The target is the C2 domain of bovine synaptotagmin-like protein 2.

Target sequence: VKGSIQFAIDYVDSLKELHVFVAQCKDLAAADIKKQRSDPYVKTYLLPDKGKMGKKKTLVVKKTLNPVYNEILRYKINKQILKTQKLNLSVWHRDTFKRNSFLGEVELDLETWDWDNKQNKQLKWY

Starting minibinder sequence: QDSRDREAGRMIPQILRPRGDRTLYLNLTRYGDRVTIAIIIFDPDGLRLEKVSVPAADAAAVARRIEAAN

Backbone model:
Amino acid sequence: VKGSIQFAIDYVDSLKELHVFVAQCKDLAAADIKKQRSDPYVKTYLLPDKGKMGKKKTLVVKKTLNPVYNEILRYKINKQILKTQKLNLSVWHRDTFKRNSFLGEVELDLETWDWDNKQNKQLKWY
Amino acid sequence: QDSRDREAGRMIPQILRPRGDRTLYLNLTRYGDRVTIAIIIFDPDGLRLEKVSVPAADAAAVARRIEAAN
Repeated sequence: VKGSIQFAIDYVDSLKELHVFVAQCKDLAAADIKKQRSDPYVKTYLLPDKGKMGKKKTLVVKKTLNPVYNEILRYKINKQILKTQKLNLSVWHRDTFKRNSFLGEVELDLETWDWDNKQNKQLKWY
Repeated sequence: QDSRDREAGRMIPQILRPRGDRTLYLNLTRYGDRVTIAIIIFDPDGLRLEKVSVPAADAAAVARRIEAAN
């Protein structure tokens, strides 16, 4: 996949919520080859999606390969269940007239995620 | 949903300040004559996000005050 995405995750025990902070992407592939740009957004899932929490999405940032989001996506979920899941983040180009185009993805295995490591609560580029 | 679309901002360099158990992240993004300052605090008890929009001329001063206060 081309480009990178900067995000952080944190589980807030008092709220029973997974928080996914999506900061930005850089150097994304251009879905509009002629204009060398995309209208990107980030889509997240917790997988498997048996609880019907569905996808969550950032807003679309138009006409850029380097979108800035600064958005938190939140999942209400028990921590024990969360530890059996994977977090998928995918980046897409929104197309008004055609199917949206896939630009890349990152997947984290939350079963093996070290929740006690504070480096894992920090913003990282992936 | 077109009505929720954002224009691309011009990114100003990020500020990342470790402070013991906390880390302060400031992102300044310019949209025309205004700057949005995203304030993210990584705290052992949770992640906090605030956003303010200020005139671009004021952005550096406001960012410095936010950094000093946190």

All structures and outcomes here are computed predictions, not measurements.

## Mutant 1

Is the binder mutant A8R+Q14K+F42Y predicted to retain, exceed or fall short of the binding of the starting design, our first template?

Result: It falls far short, so the template stays. In the template, loop residue A8 rests on target T64, strand residue Q14 hydrogen-bonds to target Q6, and F42 lies against target A8 and L123. The larger or more polar replacements may fit poorly, but the mutant has no reliable pose to show which.

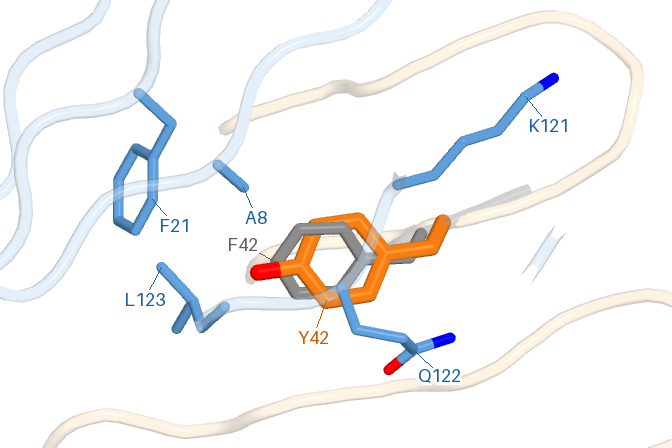
F42Y near target A8, K121 and L123, with the old side chain gray, the new one orange and target residues blue. These views use one predicted model apiece and draw its polar contacts as dashes; only those that persist from model to model count as bonds in the text.

## Mutant 2

Relative to the template, would D5N+Y25D+D45R be expected to raise or lower binding?

Result: Lower it, most likely. Binder D5 forms a salt bridge with target R94, Y25 covers target F21 and L123, and D45 grazes target V12. The mutant's placement is uncertain, but neutralizing D5 and putting a carboxylate on a hydrophobic patch are both plausible costs.

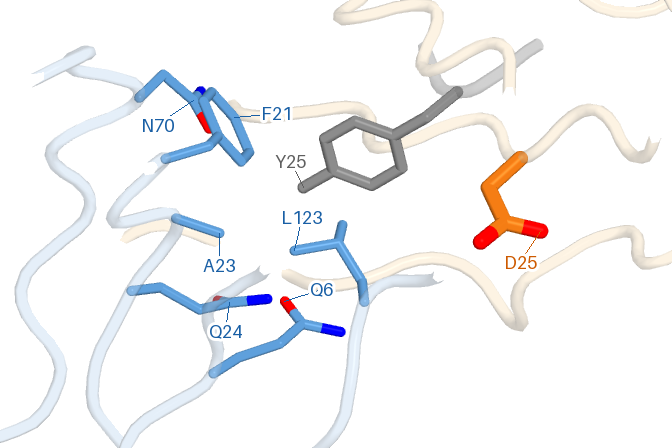
Y25D near target F21 and L123.

## Mutant 3

If D2T+R4V+I40V were the only difference from the template, would predicted binding remain the same?

Result: Yes, roughly, and the template is kept. Binder T2 loses the salt bridge D2 makes with target R94, while V4 and V40 preserve packing against target L59 and F21, respectively. That bridge seems dispensable here.

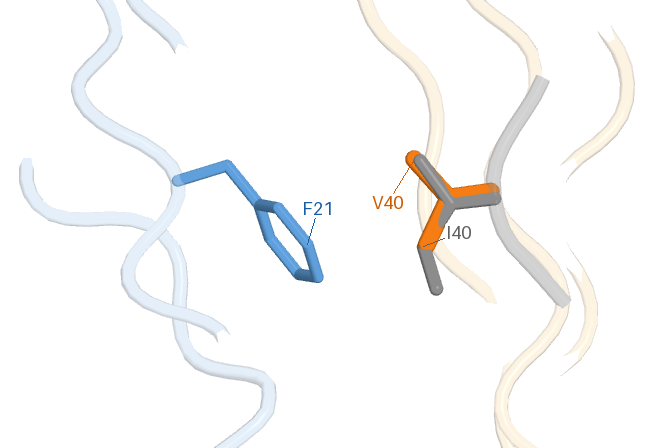
I40V beside target F21.

## Mutant 4

Would D2G+Y25R+K51Y be predicted to bind less well than the template?

Result: Yes, far less well, with no dependable pose. Besides removing the D2 bridge, it puts a charge where binder Y25 meets target F21 and L123, and a ring where K51 hydrogen-bonds to the target N70 backbone. Since mutant 3 tolerates losing D2, these two are likelier causes.

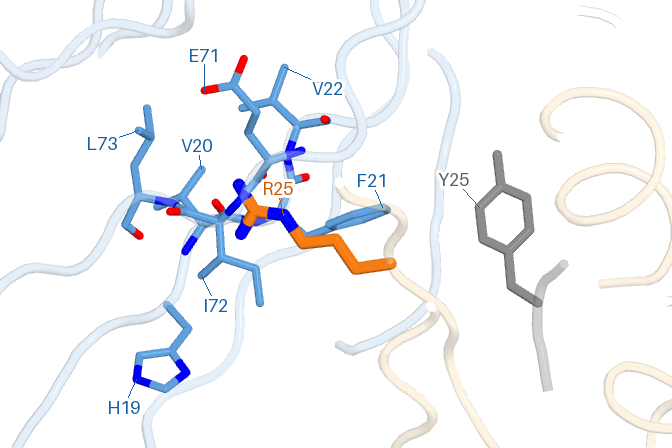
Y25R, overlaid on the template's pose, near target H19, F21 and I72.

## Mutant 5

Would R6Q+M11V+A38I make the binder better?

Result: Probably not; it looks far worse and cannot be placed reliably. Binder loop residue R6 lies along target L59, V61 and Y69 and forms a salt bridge with E71, which neutral glutamine cannot do. Branched replacements for binder M11 and A38 might also fit badly against target V68 and N70.

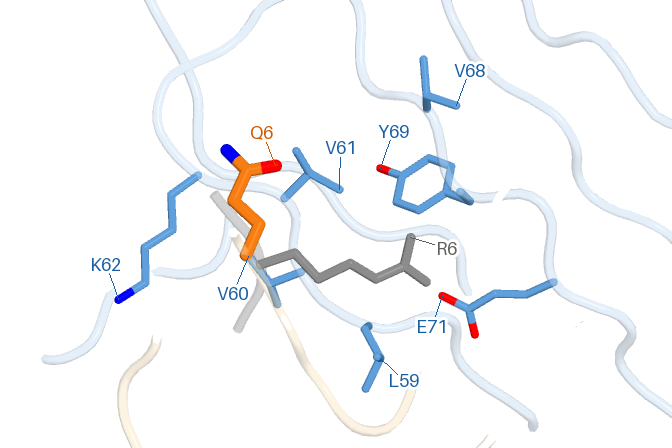
R6Q near target L59, Y69 and E71.

## Mutant 6

Does L49R retain, exceed or fall short of the template's modelled binding?

Result: It about retains it, and is not adopted. On the binder's fourth strand, L49 packs against target F21 and I72; arginine instead hydrogen-bonds to the target N70 backbone. Binder K51 loses its bond there and T23 its bond to target Q122, while F42 picks up target F21. The exchanges apparently balance.

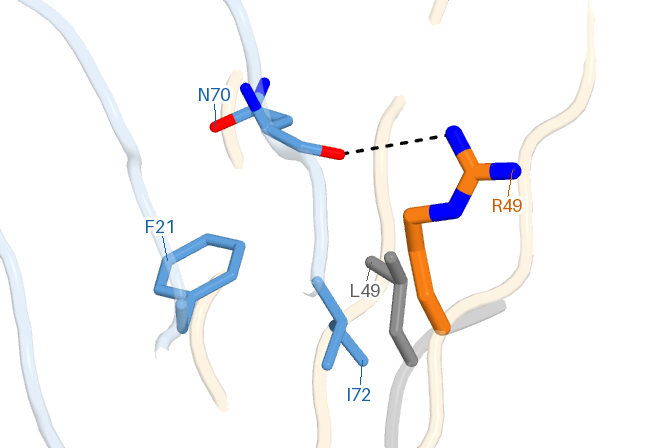
L49R near target F21, N70 and I72.

## Mutant 7

Should R6I+N27Y+L49I be expected to raise or lower binding relative to the template?

Result: Lower it greatly, most likely. No convincing pose emerges. Isoleucine cannot reproduce binder R6's salt bridge to target E71, and tyrosine may be too bulky where N27 hydrogen-bonds to target N70. L49I, which stays hydrophobic at a position that tolerates arginine, is less suspect.

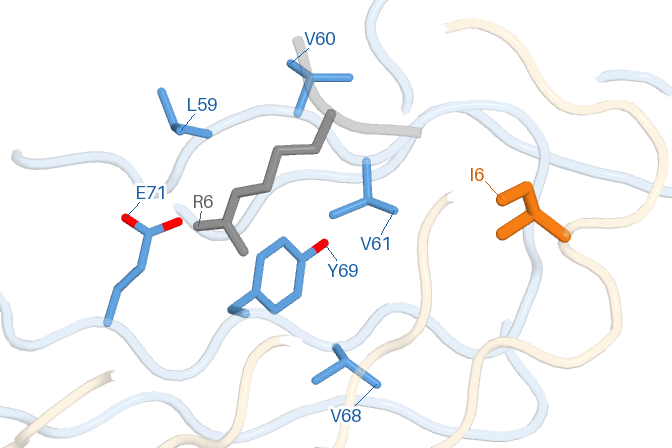
R6I, overlaid on the template's pose, near target L59, Y69 and E71.

## Mutant 8

With L16E as the only change, would predicted binding stay the same?

Result: No, it would increase, and this mutant becomes the template. On the binder's first strand, L16 has no stable target contact, and glutamate only brushes target Q122. Binder Y25 gains a hydrogen bond to the target L123 backbone but leaves F21; T23 loses its bond to target Q122, and N27 its packing against target N70. The benefit may therefore be indirect.

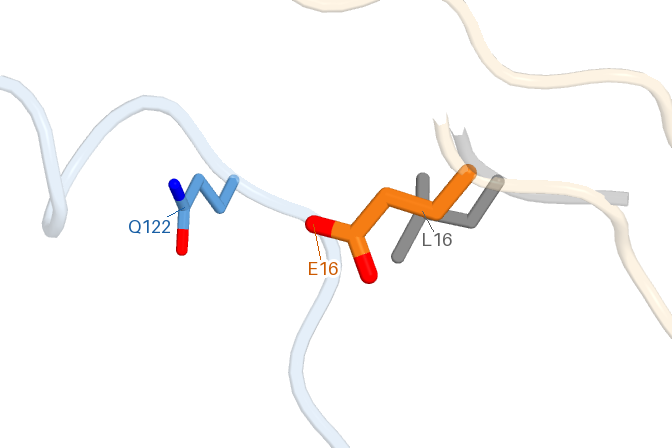
L16E beside target Q122.

## Mutant 9

Would A8P+D45E+E67L be expected to bind less well than the template?

Result: No, it should bind better, and all three substitutions carry forward. Binder position 8 still rests on target T64, position 45 still grazes target V12, and helix position 67 makes no lasting contact. Proline might stiffen the binding loop, but the contacts do not explain the gain.

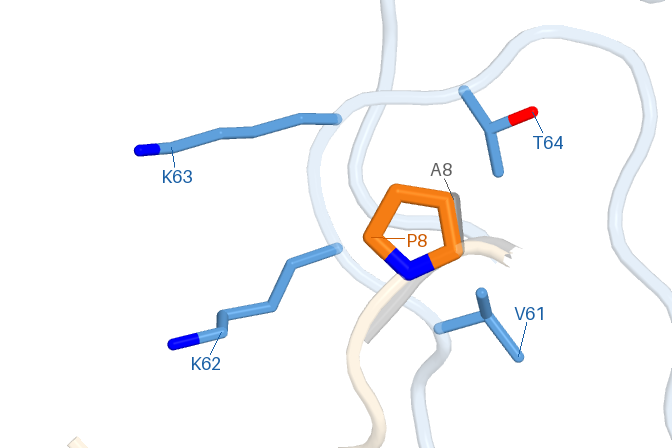
A8P near target K62, K63 and T64.

## Mutant 10

Would M11G+N27Y+F42M improve the binder?

Result: Probably not; it looks far worse, with no trustworthy pose. Glycine removes binder M11's side chain from target Q24 and V68, tyrosine replaces the amide bonded to target N70, and methionine replaces the ring against target A8 and K121. N27Y also appears in mutant 7, but neither mutant isolates it.

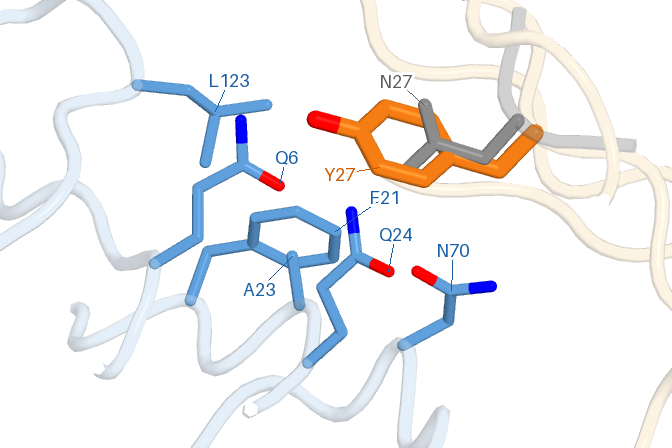
N27Y near target F21, Q24 and N70.

## Mutant 11

Is E7R predicted to retain, exceed or fall short of the template's binding?

Result: It roughly retains it, leaving the template unchanged. Binder loop residue E7 forms a salt bridge with target K62, whereas arginine merely skims target V61. This bridge seems to contribute little, as is common when water competes for charged groups.

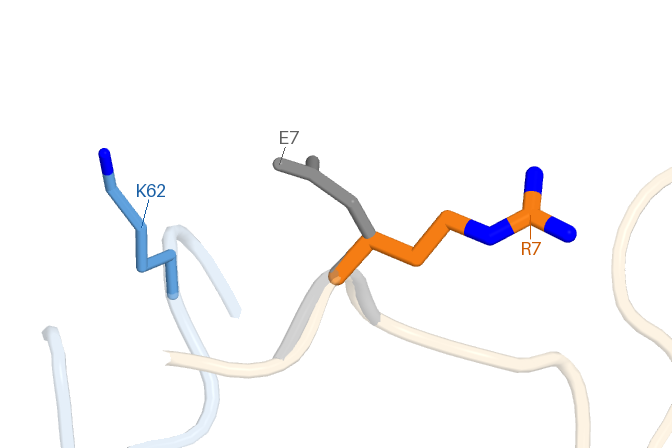
E7R beside target K62.

## Mutant 12

Relative to the template, would E7R+P13A+E50R be expected to raise or lower binding?

Result: Raise it, most likely, making this the new template. Binder R7 again gives up the bridge to target K62, and strand positions 13 and 50 have no stable target contact before or after. As E7R alone is neutral, the gain presumably needs at least one of the others. Replacing proline could regularize the first strand, though the contacts offer no explanation.

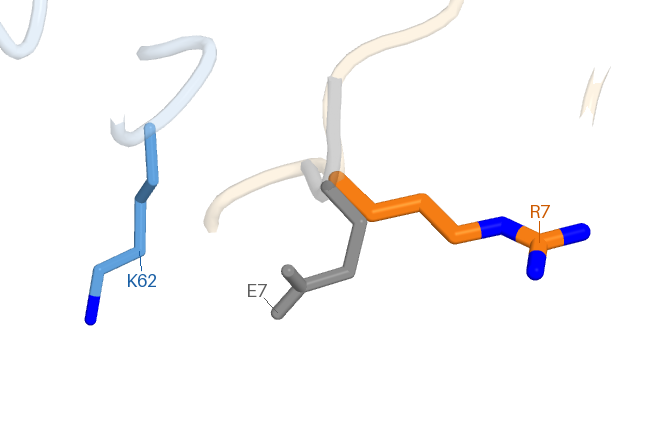
E7R in this combination, beside target K62.

## Mutant 13

If Q14N were the only difference from the template, would computed binding remain the same?

Result: No, it would decrease sharply. Asparagine keeps the amide but is one carbon shorter; it loses the hydrogen bond to target Q6 and only brushes target Q24. Binder M11 also leaves target V68, and Y25 loses its bond to target L123, although F42 gains packing against target Q122 and L123. Reach appears to matter here.

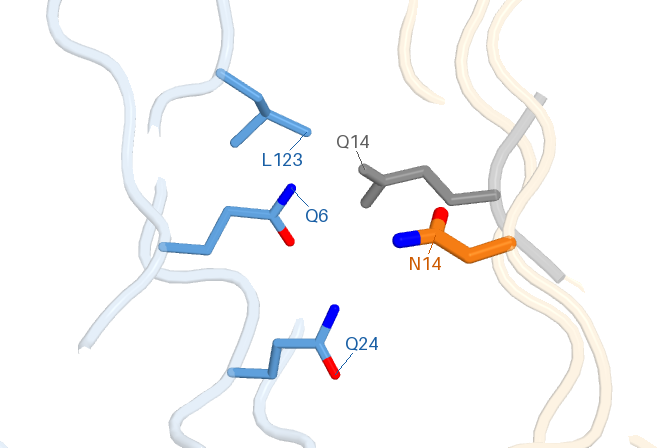
Q14N near target Q6, Q24 and L123.

## Mutant 14

Would D5A be predicted to bind less well than the template?

Result: Yes, less well. Alanine keeps the binder loop's packing against target V60 and K62 but loses the salt bridge to target R94. This single substitution suggests that the charge matters.

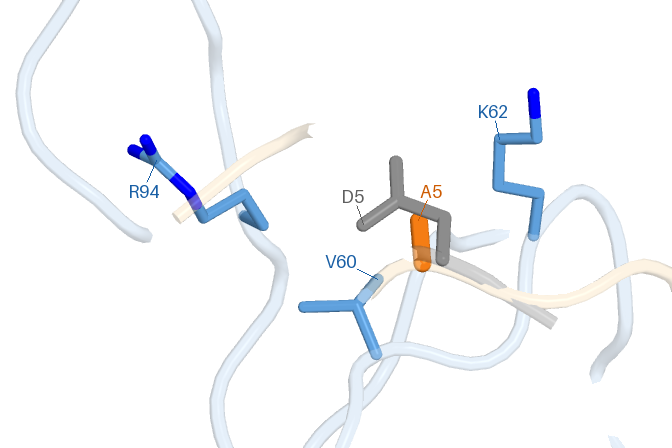
D5A near target V60, K62 and R94.

## Mutant 15

Would S3D+G46H+L47V make the binder better?

Result: Probably not; it looks worse. Binder position 3 stays out of steady contact. On the fourth strand, H46 grazes only target V12 where glycine grazes D10 too, and V47 meets target D10 where leucine meets I72. Trading a hydrophobic partner for a charged one may contribute.

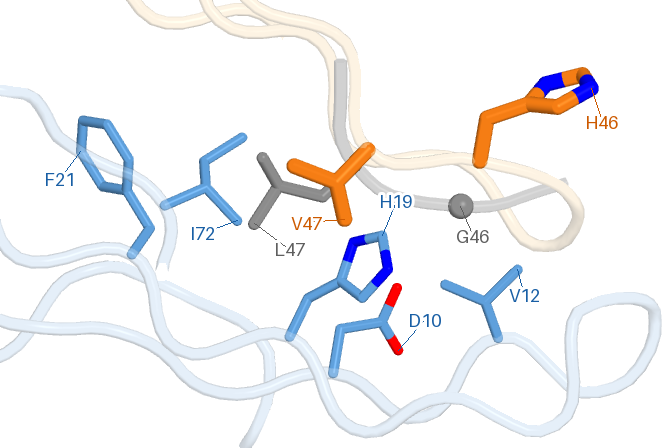
L47V+G46H near target D10, V12 and I72.

## Mutant 16

Does S3N+R6Y+M11A retain, exceed or fall short of the template's predicted binding?

Result: It falls short. Binder Y6 holds on to target K62 but loses arginine's salt bridge to target E71 and hydrogen bonds to the target V60 and Y69 backbones. Binder D5 slips off target V60, A11 scarcely reaches target Q24 and V68, and N3 makes no stable contact. Either R6Y or M11A could account for the drop.

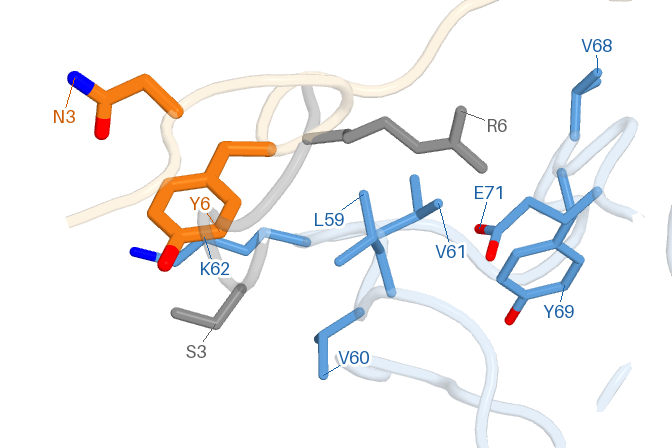
R6Y+S3N with target V60, K62, Y69 and E71.

## Mutant 17

Would D5S+I40V+L49H be expected to raise or lower binding relative to the template?

Result: Lower it, most likely. Binder V40 still meets target F21, and H49 keeps leucine's partners, target F21 and I72, while adding a hydrogen bond to the target N70 backbone. Binder S5 loses the bridge to target R94, the likeliest cause given D5A.

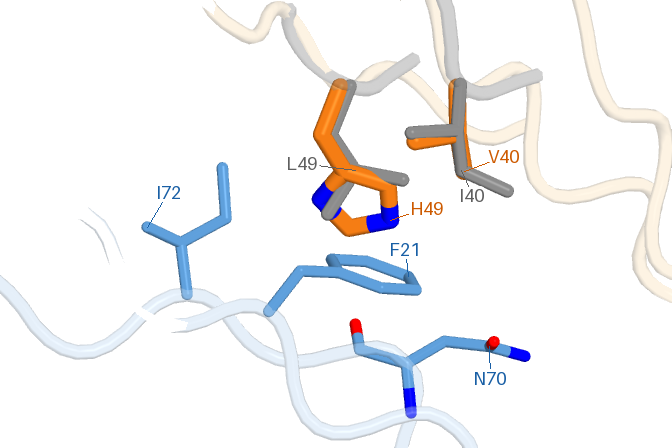
L49H+I40V near target F21, N70 and I72.

## The resulting design

The overall best is mutant 12, carrying E7R+A8P+P13A+L16E+D45E+E50R+E67L. It is predicted to be far better than the start, with a confidently modelled interface.

Its sequence: QDSRDRRPGRMIAQIERPRGDRTLYLNLTRYGDRVTIAIIIFDPEGLRLRKVSVPAADAAAVARRILAAN

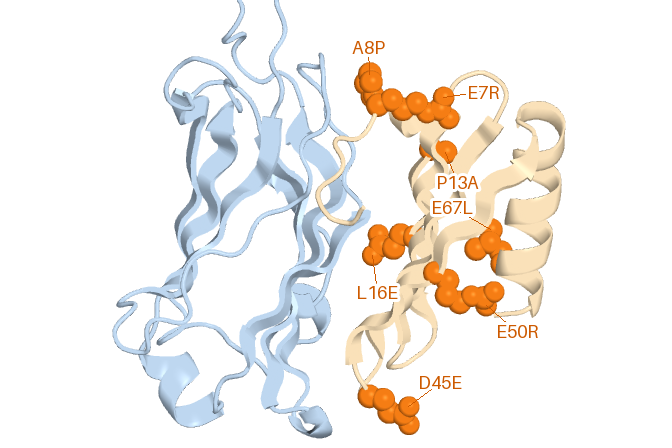
The whole final complex, with the target pale blue, the binder pale orange and substituted side chains as orange spheres.

## What this target wants

In the binder's loop, the predictions favor aspartate at 5, facing target R94, and probably arginine at 6, bridging to target E71 while its backbone pairs with target V60 and K62. On the strands, they favor glutamine at 14, long enough to reach target Q6.

The modelled interface also uses hydrophobic or aromatic binder side chains: M11 on target V68, Y25 on L123, F42 on A8, and I40, L47 and L49 across F21 and I72. Binder N27 and K51 supply hydrogen bonds to target N70. Positions 7 and 49 tolerate arginine. Away from the main contacts, glutamate at 16 is favored on its own, while proline at 8 and alanine at 13 are supported only in combinations.

The predictions argue most directly against shortening binder Q14 or removing the charge of D5. Less certainly, because these substitutions never occur alone, they disfavor replacing R6 or F42, shrinking M11, charging position 25 or putting tyrosine at 27.